Interface edits in an antibody Fv directed at a cyclophilin-like protein

The target was a cyclophilin-like domain-containing protein from Pseudomonadota, possibly a single domain of the full protein. The site combined a largely aromatic patch of strand residues, neighboring loops rich in hydroxyl groups, and a pair of arginines.

Target sequence: MKILFSFADQSFTATMDDTPSSRDLWDMLPLDLTAQDFSTNEKIATLPRKLSEEGAGPFTNPQPGDLCTYTPWGNLALFHAPYSYSPDLIRLGRLDGGVDPLRVRGTYPLHVSRLP

Starting Fv: VH: EVQLQESGPSLVKPSQTLSLTCSVTGDSVTRNDWSWIRKFPGNKLEYMGYIDYRGFTNYHPSLKSRISITRDTSKNQYYLQLNSVTTEDTATYYCASGLLEVWGAGTTVTVSS VL: DIVLTQSPATLSVTPGDSVSLSCRASQSVEEDLHWYQQKSHESPRLLIKYADELESGIPSRFSGSGSGTDFTLSINSVETEDFGMYFCQQTFNNSITFGGGTKLEIK

Binder residues carry the prefix H: for the heavy chain or L: for the light chain, and target residues carry none. Numbering is sequential along each chain and follows no antibody scheme. All structures and outcomes were computed, and none was checked by experiment.

In the starting model, CDR-H2 covered the aromatic patch and the S84–S86 loop, while H:D33 in CDR-H1 hydrogen-bonded to S39. The light chain met the arginines, with L:E30, L:D32 and L:F92 around the helix residue R103, and L:Y50 and L:E53 at the loop residue R105. Each design was made from the running best, initially this Fv, and compared with it.

Design 1. L:F92L ranked worse and was not kept. The CDR-L3 phenylalanine had rested against R103, and the leucine variant could not be placed reliably on the target. A flat ring offers an arginine a broad surface that a branched aliphatic side chain cannot match, which may explain why hydrophobicity alone was not enough.

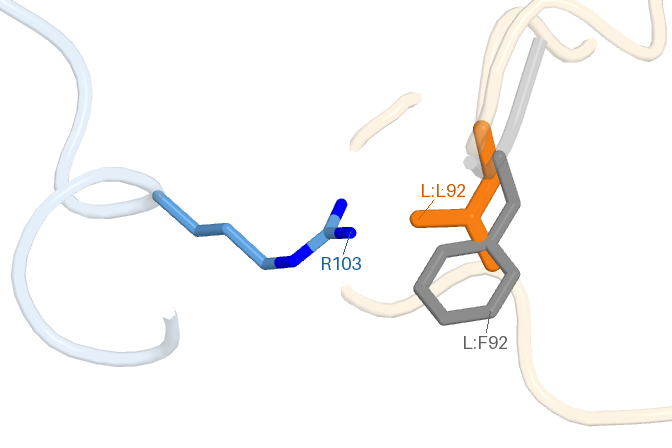
L:F92L is shown beside target R103, with the old side chain in gray, the new one in orange and the target in blue. In every panel, a dashed line is a polar contact in that particular model; the text goes by what most predictions agree on, which may be fewer bonds.

Design 2. With H:D33L/L:F92N, computed binding went down, and both edits were discarded. H:D33 had packed against S39 and formed a hydrogen bond that a leucine side chain cannot make, while asparagine removed the ring next to R103. The model gave no dependable view of the new contacts, so either loss, or both, could have been responsible.

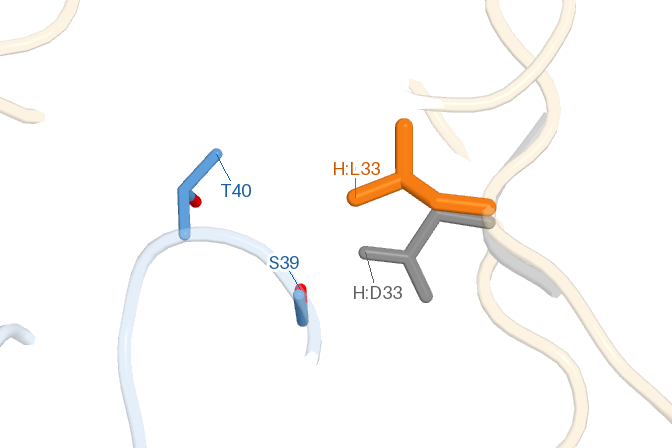
H:D33L is shown with target S39 and T40, with the variant laid onto the earlier design's pose.

Design 3. H:Y53H/L:N93R was computed to be unfavorable and was dropped. H:Y53 in CDR-H2 had nestled among F38, E42, Y70 and W73 and hydrogen-bonded to E42, whereas L:N93 in CDR-L3 had only grazed H80, A81, P82 and R103. The variant's binding geometry was uncertain. The smaller histidine may have filled the aromatic patch poorly, and the new arginine may have been repelled by R103, but the effects were not separated.

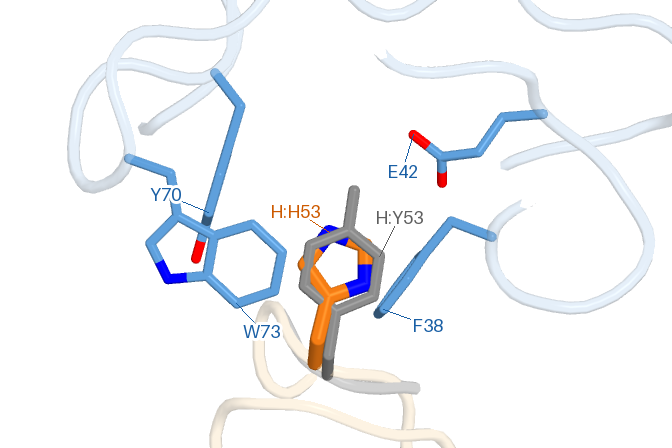
H:Y53H is shown with target F38, E42, Y70 and W73.

Design 4. H:T57L ranked about the same, leaving the running best unchanged. The CDR-H2 threonine had made marginal contact with S84, and the leucine hydrogen-bonded to that residue through its own backbone. Such a bond needs no particular side chain, consistent with a position where the side chain contributed little.

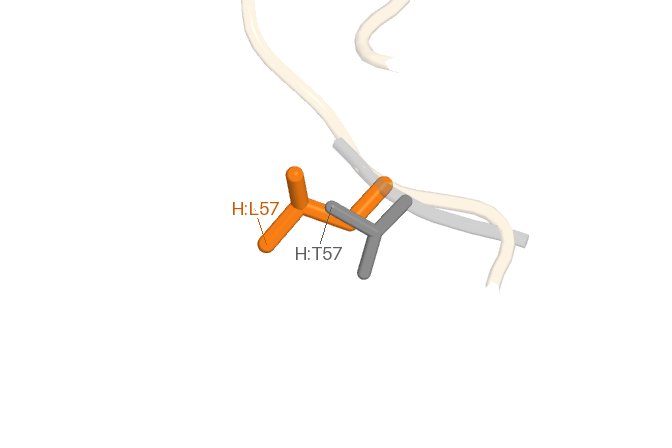
H:T57L is shown with no target residue close enough to be drawn.

Design 5. H:L99H left computed binding essentially unchanged and was not adopted. The CDR-H3 leucine had no persistent contact with the target, while histidine hydrogen-bonded to the S39 backbone and packed against T40. The cost of taking a polar ring out of water may have offset these added contacts.

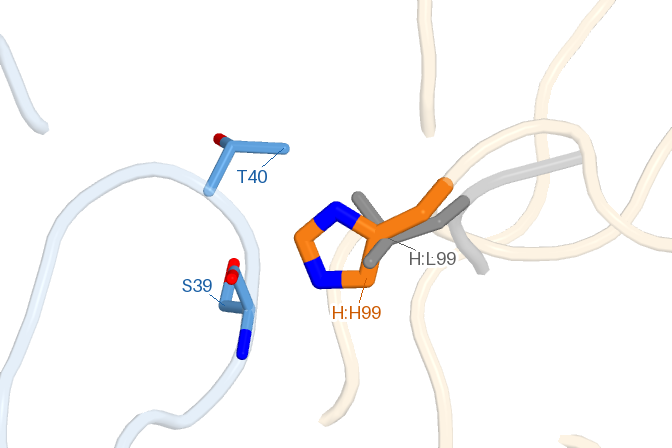
H:L99H is shown with target S39 and T40.

Design 6. L:E30G/L:N93Y ranked worse, so the starting Fv remained the running best. L:E30 in CDR-L1 had packed against R103 and formed a salt bridge with it, although it also lay near the like-charged D100. No trustworthy pose emerged for the variant. Glycine could have loosened the loop, or tyrosine could have crowded the H80–P82 stretch, and neither edit could be blamed individually.

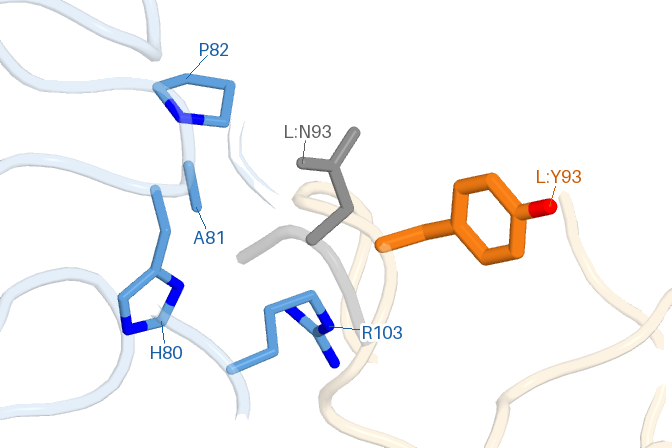
L:N93Y is shown with target H80, A81, P82 and R103, with the variant superimposed on the earlier design's pose.

Design 7. H:F56S was computed to be favorable and became the running best. The CDR-H2 phenylalanine had lain across S84, Y85 and S86. Serine instead hydrogen-bonded to the Y85 backbone, and the backbone of neighboring H:T57 gained a hydrogen bond to S84. A small polar residue probably let the two loops fit together more comfortably than the bulky ring had.

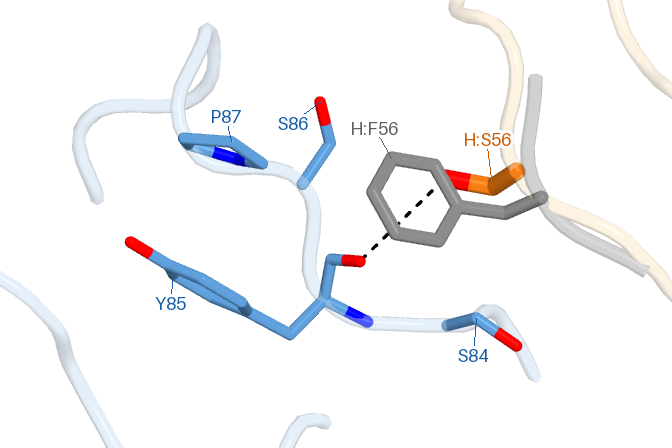
H:F56S is shown with target S84, Y85, S86 and P87.

Design 8. With H:S56M/L:D32W, computed binding went down sharply, and the pair was rejected. The edits removed both the serine's hydrogen bond to Y85 and the salt bridge from L:D32 in CDR-L1 to R103. New contacts could not be assigned with confidence. Large, mostly nonpolar side chains may have fitted poorly where short polar ones had sat, although each edit's share was unknown.

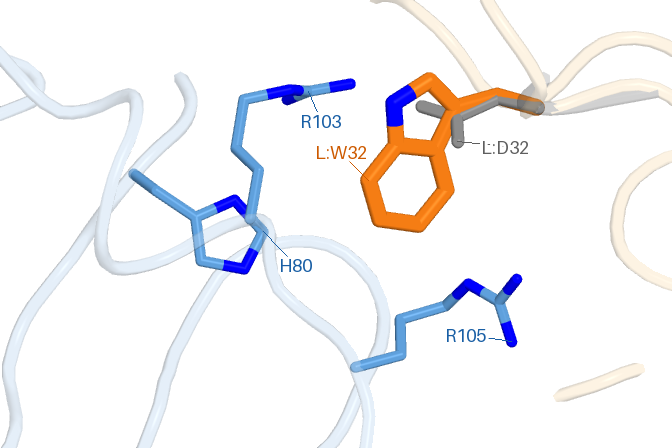
L:D32W is shown with target H80, R103 and R105, with the variant overlaid on the earlier design's pose.

Design 9. L:E30L was computed to be neutral and did not replace the running best. The glutamate's salt bridge with R103 gave way to leucine packing against the same residue. Arginine offers a hydrocarbon stem as well as a charge, and the two kinds of contact appeared to be of similar value here.

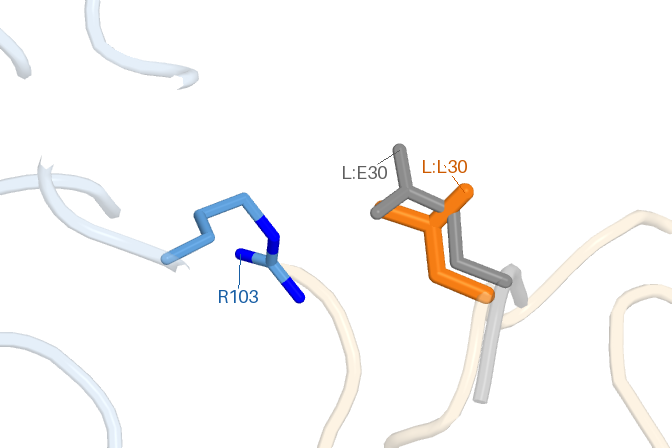
L:E30L is shown with target R103.

Design 10. L:E30L/L:I96F ranked better, and both edits were carried forward with H:F56S. L:L30 now only brushed R103, and the salt bridges to that arginine from both L:E30 and L:D32 were gone. In CDR-L3, L:I96 had made no steady contact, and the phenylalanine just reached T40. Since L:E30L alone had been neutral, the gain seemed to require L:I96F, by itself or in combination. The sparse new contacts did not explain it.

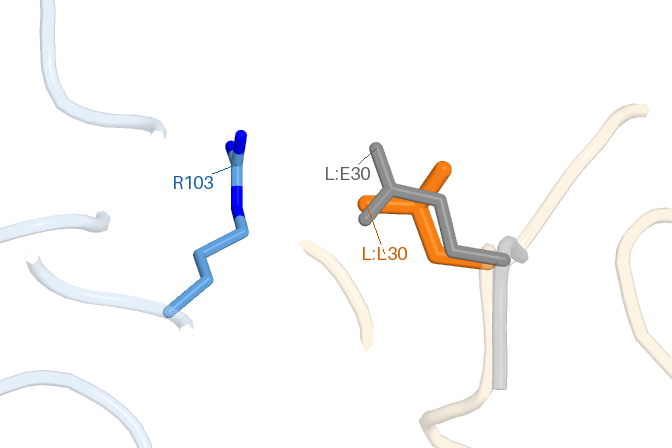
L:E30L, one edit of the pair, is shown with target R103.

Design 11. L:T91D ranked level with the running best and was not retained. Threonine and aspartate at this CDR-L3 position both made only glancing contact with T40. The added charge apparently found neither a partner nor a serious conflict.

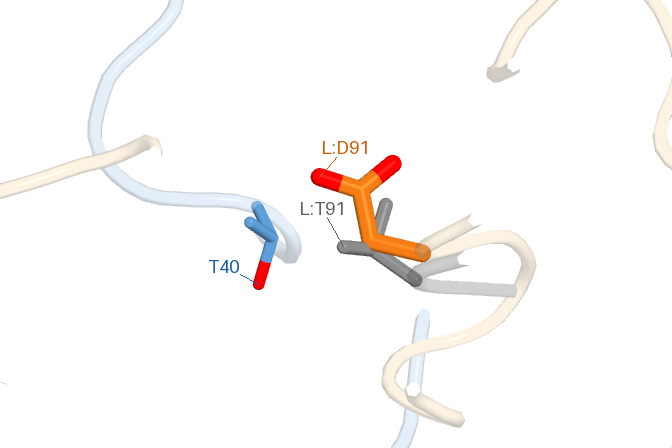
L:T91D is shown with target T40.

Design 12. H:R54Q/L:Y50D ranked far worse and was discarded. H:R54 in CDR-H2 had formed a salt bridge with E42, packed against Y70, S86 and L89, and hydrogen-bonded to the S84 backbone. L:Y50 in CDR-L2 had lain against R105. The variant yielded no reliable complex. Glutamine lacks arginine's charge and reach, and aspartate lacks tyrosine's packing surface, so both chains may have lost an anchor, although neither edit was tested alone.

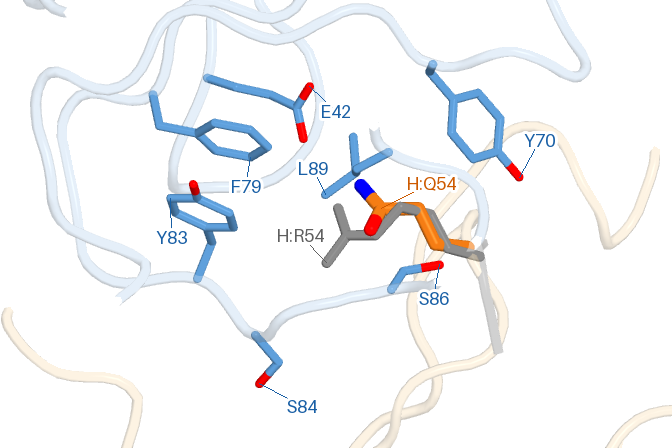
H:R54Q is shown with target E42, Y70, F79, Y83, S84, S86 and L89.

Design 13. With H:D52N/L:E31D, computed binding went up, giving a new running best. In CDR-H2, neither H:D52 nor its replacement contacted the target steadily. L:E31 in CDR-L1 had also lacked a partner, but the shorter aspartate formed a salt bridge with R105. Elsewhere, L:D32 regained its salt bridge with R103, and H:T57 lost its backbone bond to S84. Better placement of negative charge at the arginines was a plausible cause, though an indirect contribution from H:D52N could not be excluded.

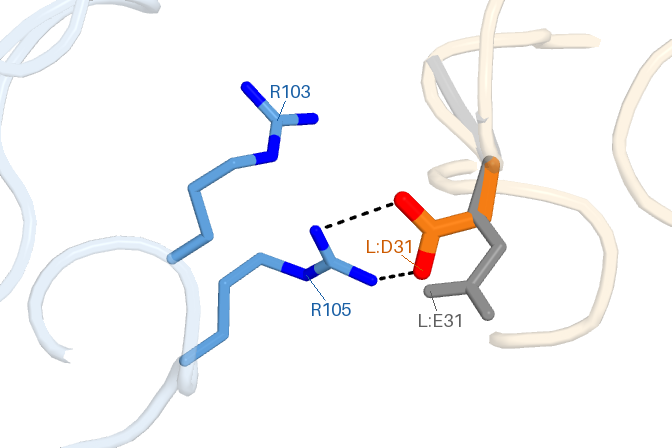
L:E31D is shown with target R103 and R105.

Design 14. H:L99I made no appreciable difference to computed binding, and leucine was retained. Both isomers only skimmed T40. Together with the earlier histidine result, this suggested that the CDR-H3 position was tolerant and carried little of the interface.

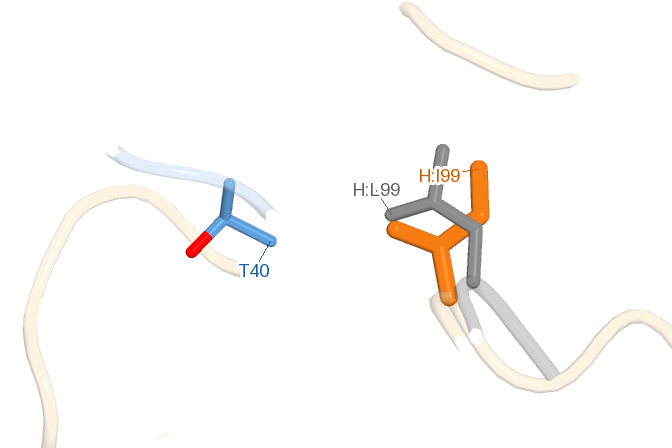
H:L99I is shown with target T40.

Design 15. H:S56D ranked about the same, so serine stayed. Aspartate gave up the hydrogen bond to the Y85 backbone and touched S84, Y85 and S86 only lightly. The absence of a penalty suggested that the earlier gain from H:F56S owed more to removing the bulky ring than to that particular bond.

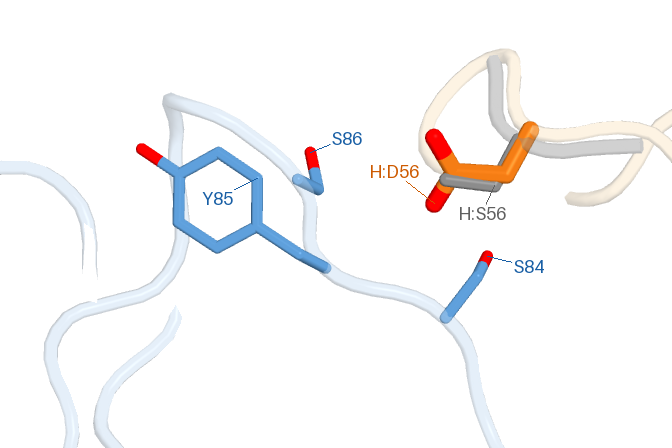
H:S56D is shown with target S84, Y85 and S86.

Design 16. L:N94D was computed to be favorable and was kept. The CDR-L3 asparagine had hydrogen-bonded to the P82 backbone, whereas aspartate had no lasting target contact. Packing of L:N93 on P82 and of L:F96 on T40 was also lost, while H:R54 gained a hydrogen bond to S86. The local contacts did not account for the improvement, which may have reflected a small shift in favor of the heavy chain's fit.

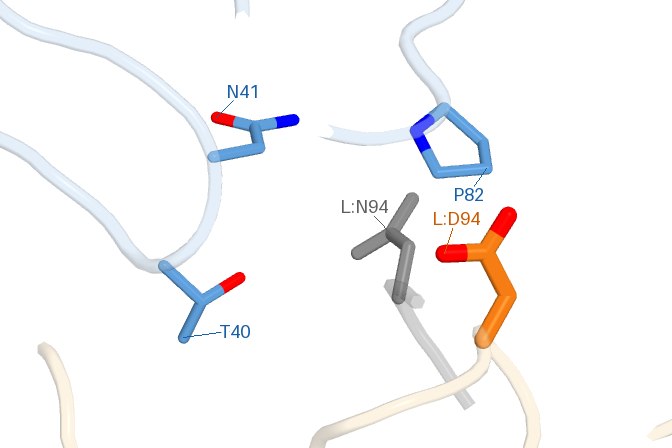
L:N94D is shown with target T40, N41 and P82.

Design 16 was the overall best and carried H:D52N/H:F56S/L:E30L/L:E31D/L:N94D/L:I96F. It ranked far better than the starting Fv, and its interface was predicted with confidence.

Final Fv: VH: EVQLQESGPSLVKPSQTLSLTCSVTGDSVTRNDWSWIRKFPGNKLEYMGYINYRGSTNYHPSLKSRISITRDTSKNQYYLQLNSVTTEDTATYYCASGLLEVWGAGTTVTVSS VL: DIVLTQSPATLSVTPGDSVSLSCRASQSVLDDLHWYQQKSHESPRLLIKYADELESGIPSRFSGSGSGTDFTLSINSVETEDFGMYFCQQTFNDSFTFGGGTKLEIK

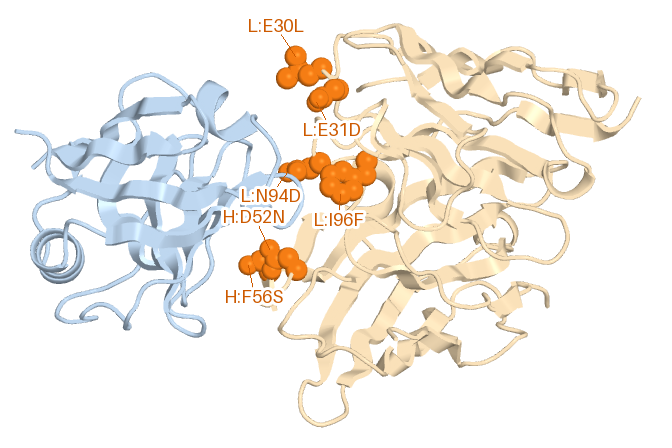
The whole final complex is shown with the target in pale blue, the binder in pale orange and the side chains that differ from the start as orange spheres.

Taken together, the predictions favored a binder centered on CDR-H2. H:Y53 supplied a large hydrogen-bonding aromatic among F38, E42, Y70 and W73, and H:R54 supplied a long positive side chain linking E42 to the S84–S86 loop. H:R31 packing on W73, H:D33 bonding to S39 and L:T91 packing on T40 supported this core. At heavy-chain position 56, a small polar residue was preferred to phenylalanine.

On the light chain, the predictions favored acids and an aromatic ring around R105, provided by L:D31, L:E53 and L:Y50. Phenylalanine ranked above leucine at light-chain position 92, although R103 was not among the main final contacts and the salt bridge from L:E30 was dispensable. L:D94 was also favored, as was L:F96 alongside L:L30, for reasons their contacts left unclear. The edits tried at H:T57, H:L99 and L:T91 brought no predicted gain.

The predictions argued against shortening H:Y53, H:R54 or L:Y50, making H:D33 nonpolar, placing glycine at light-chain position 30, and adding bulk at H:S56, L:D32 or L:N93. These cautions came from paired edits, so they applied most firmly to the combinations tested, above all H:R54Q/L:Y50D and H:S56M/L:D32W.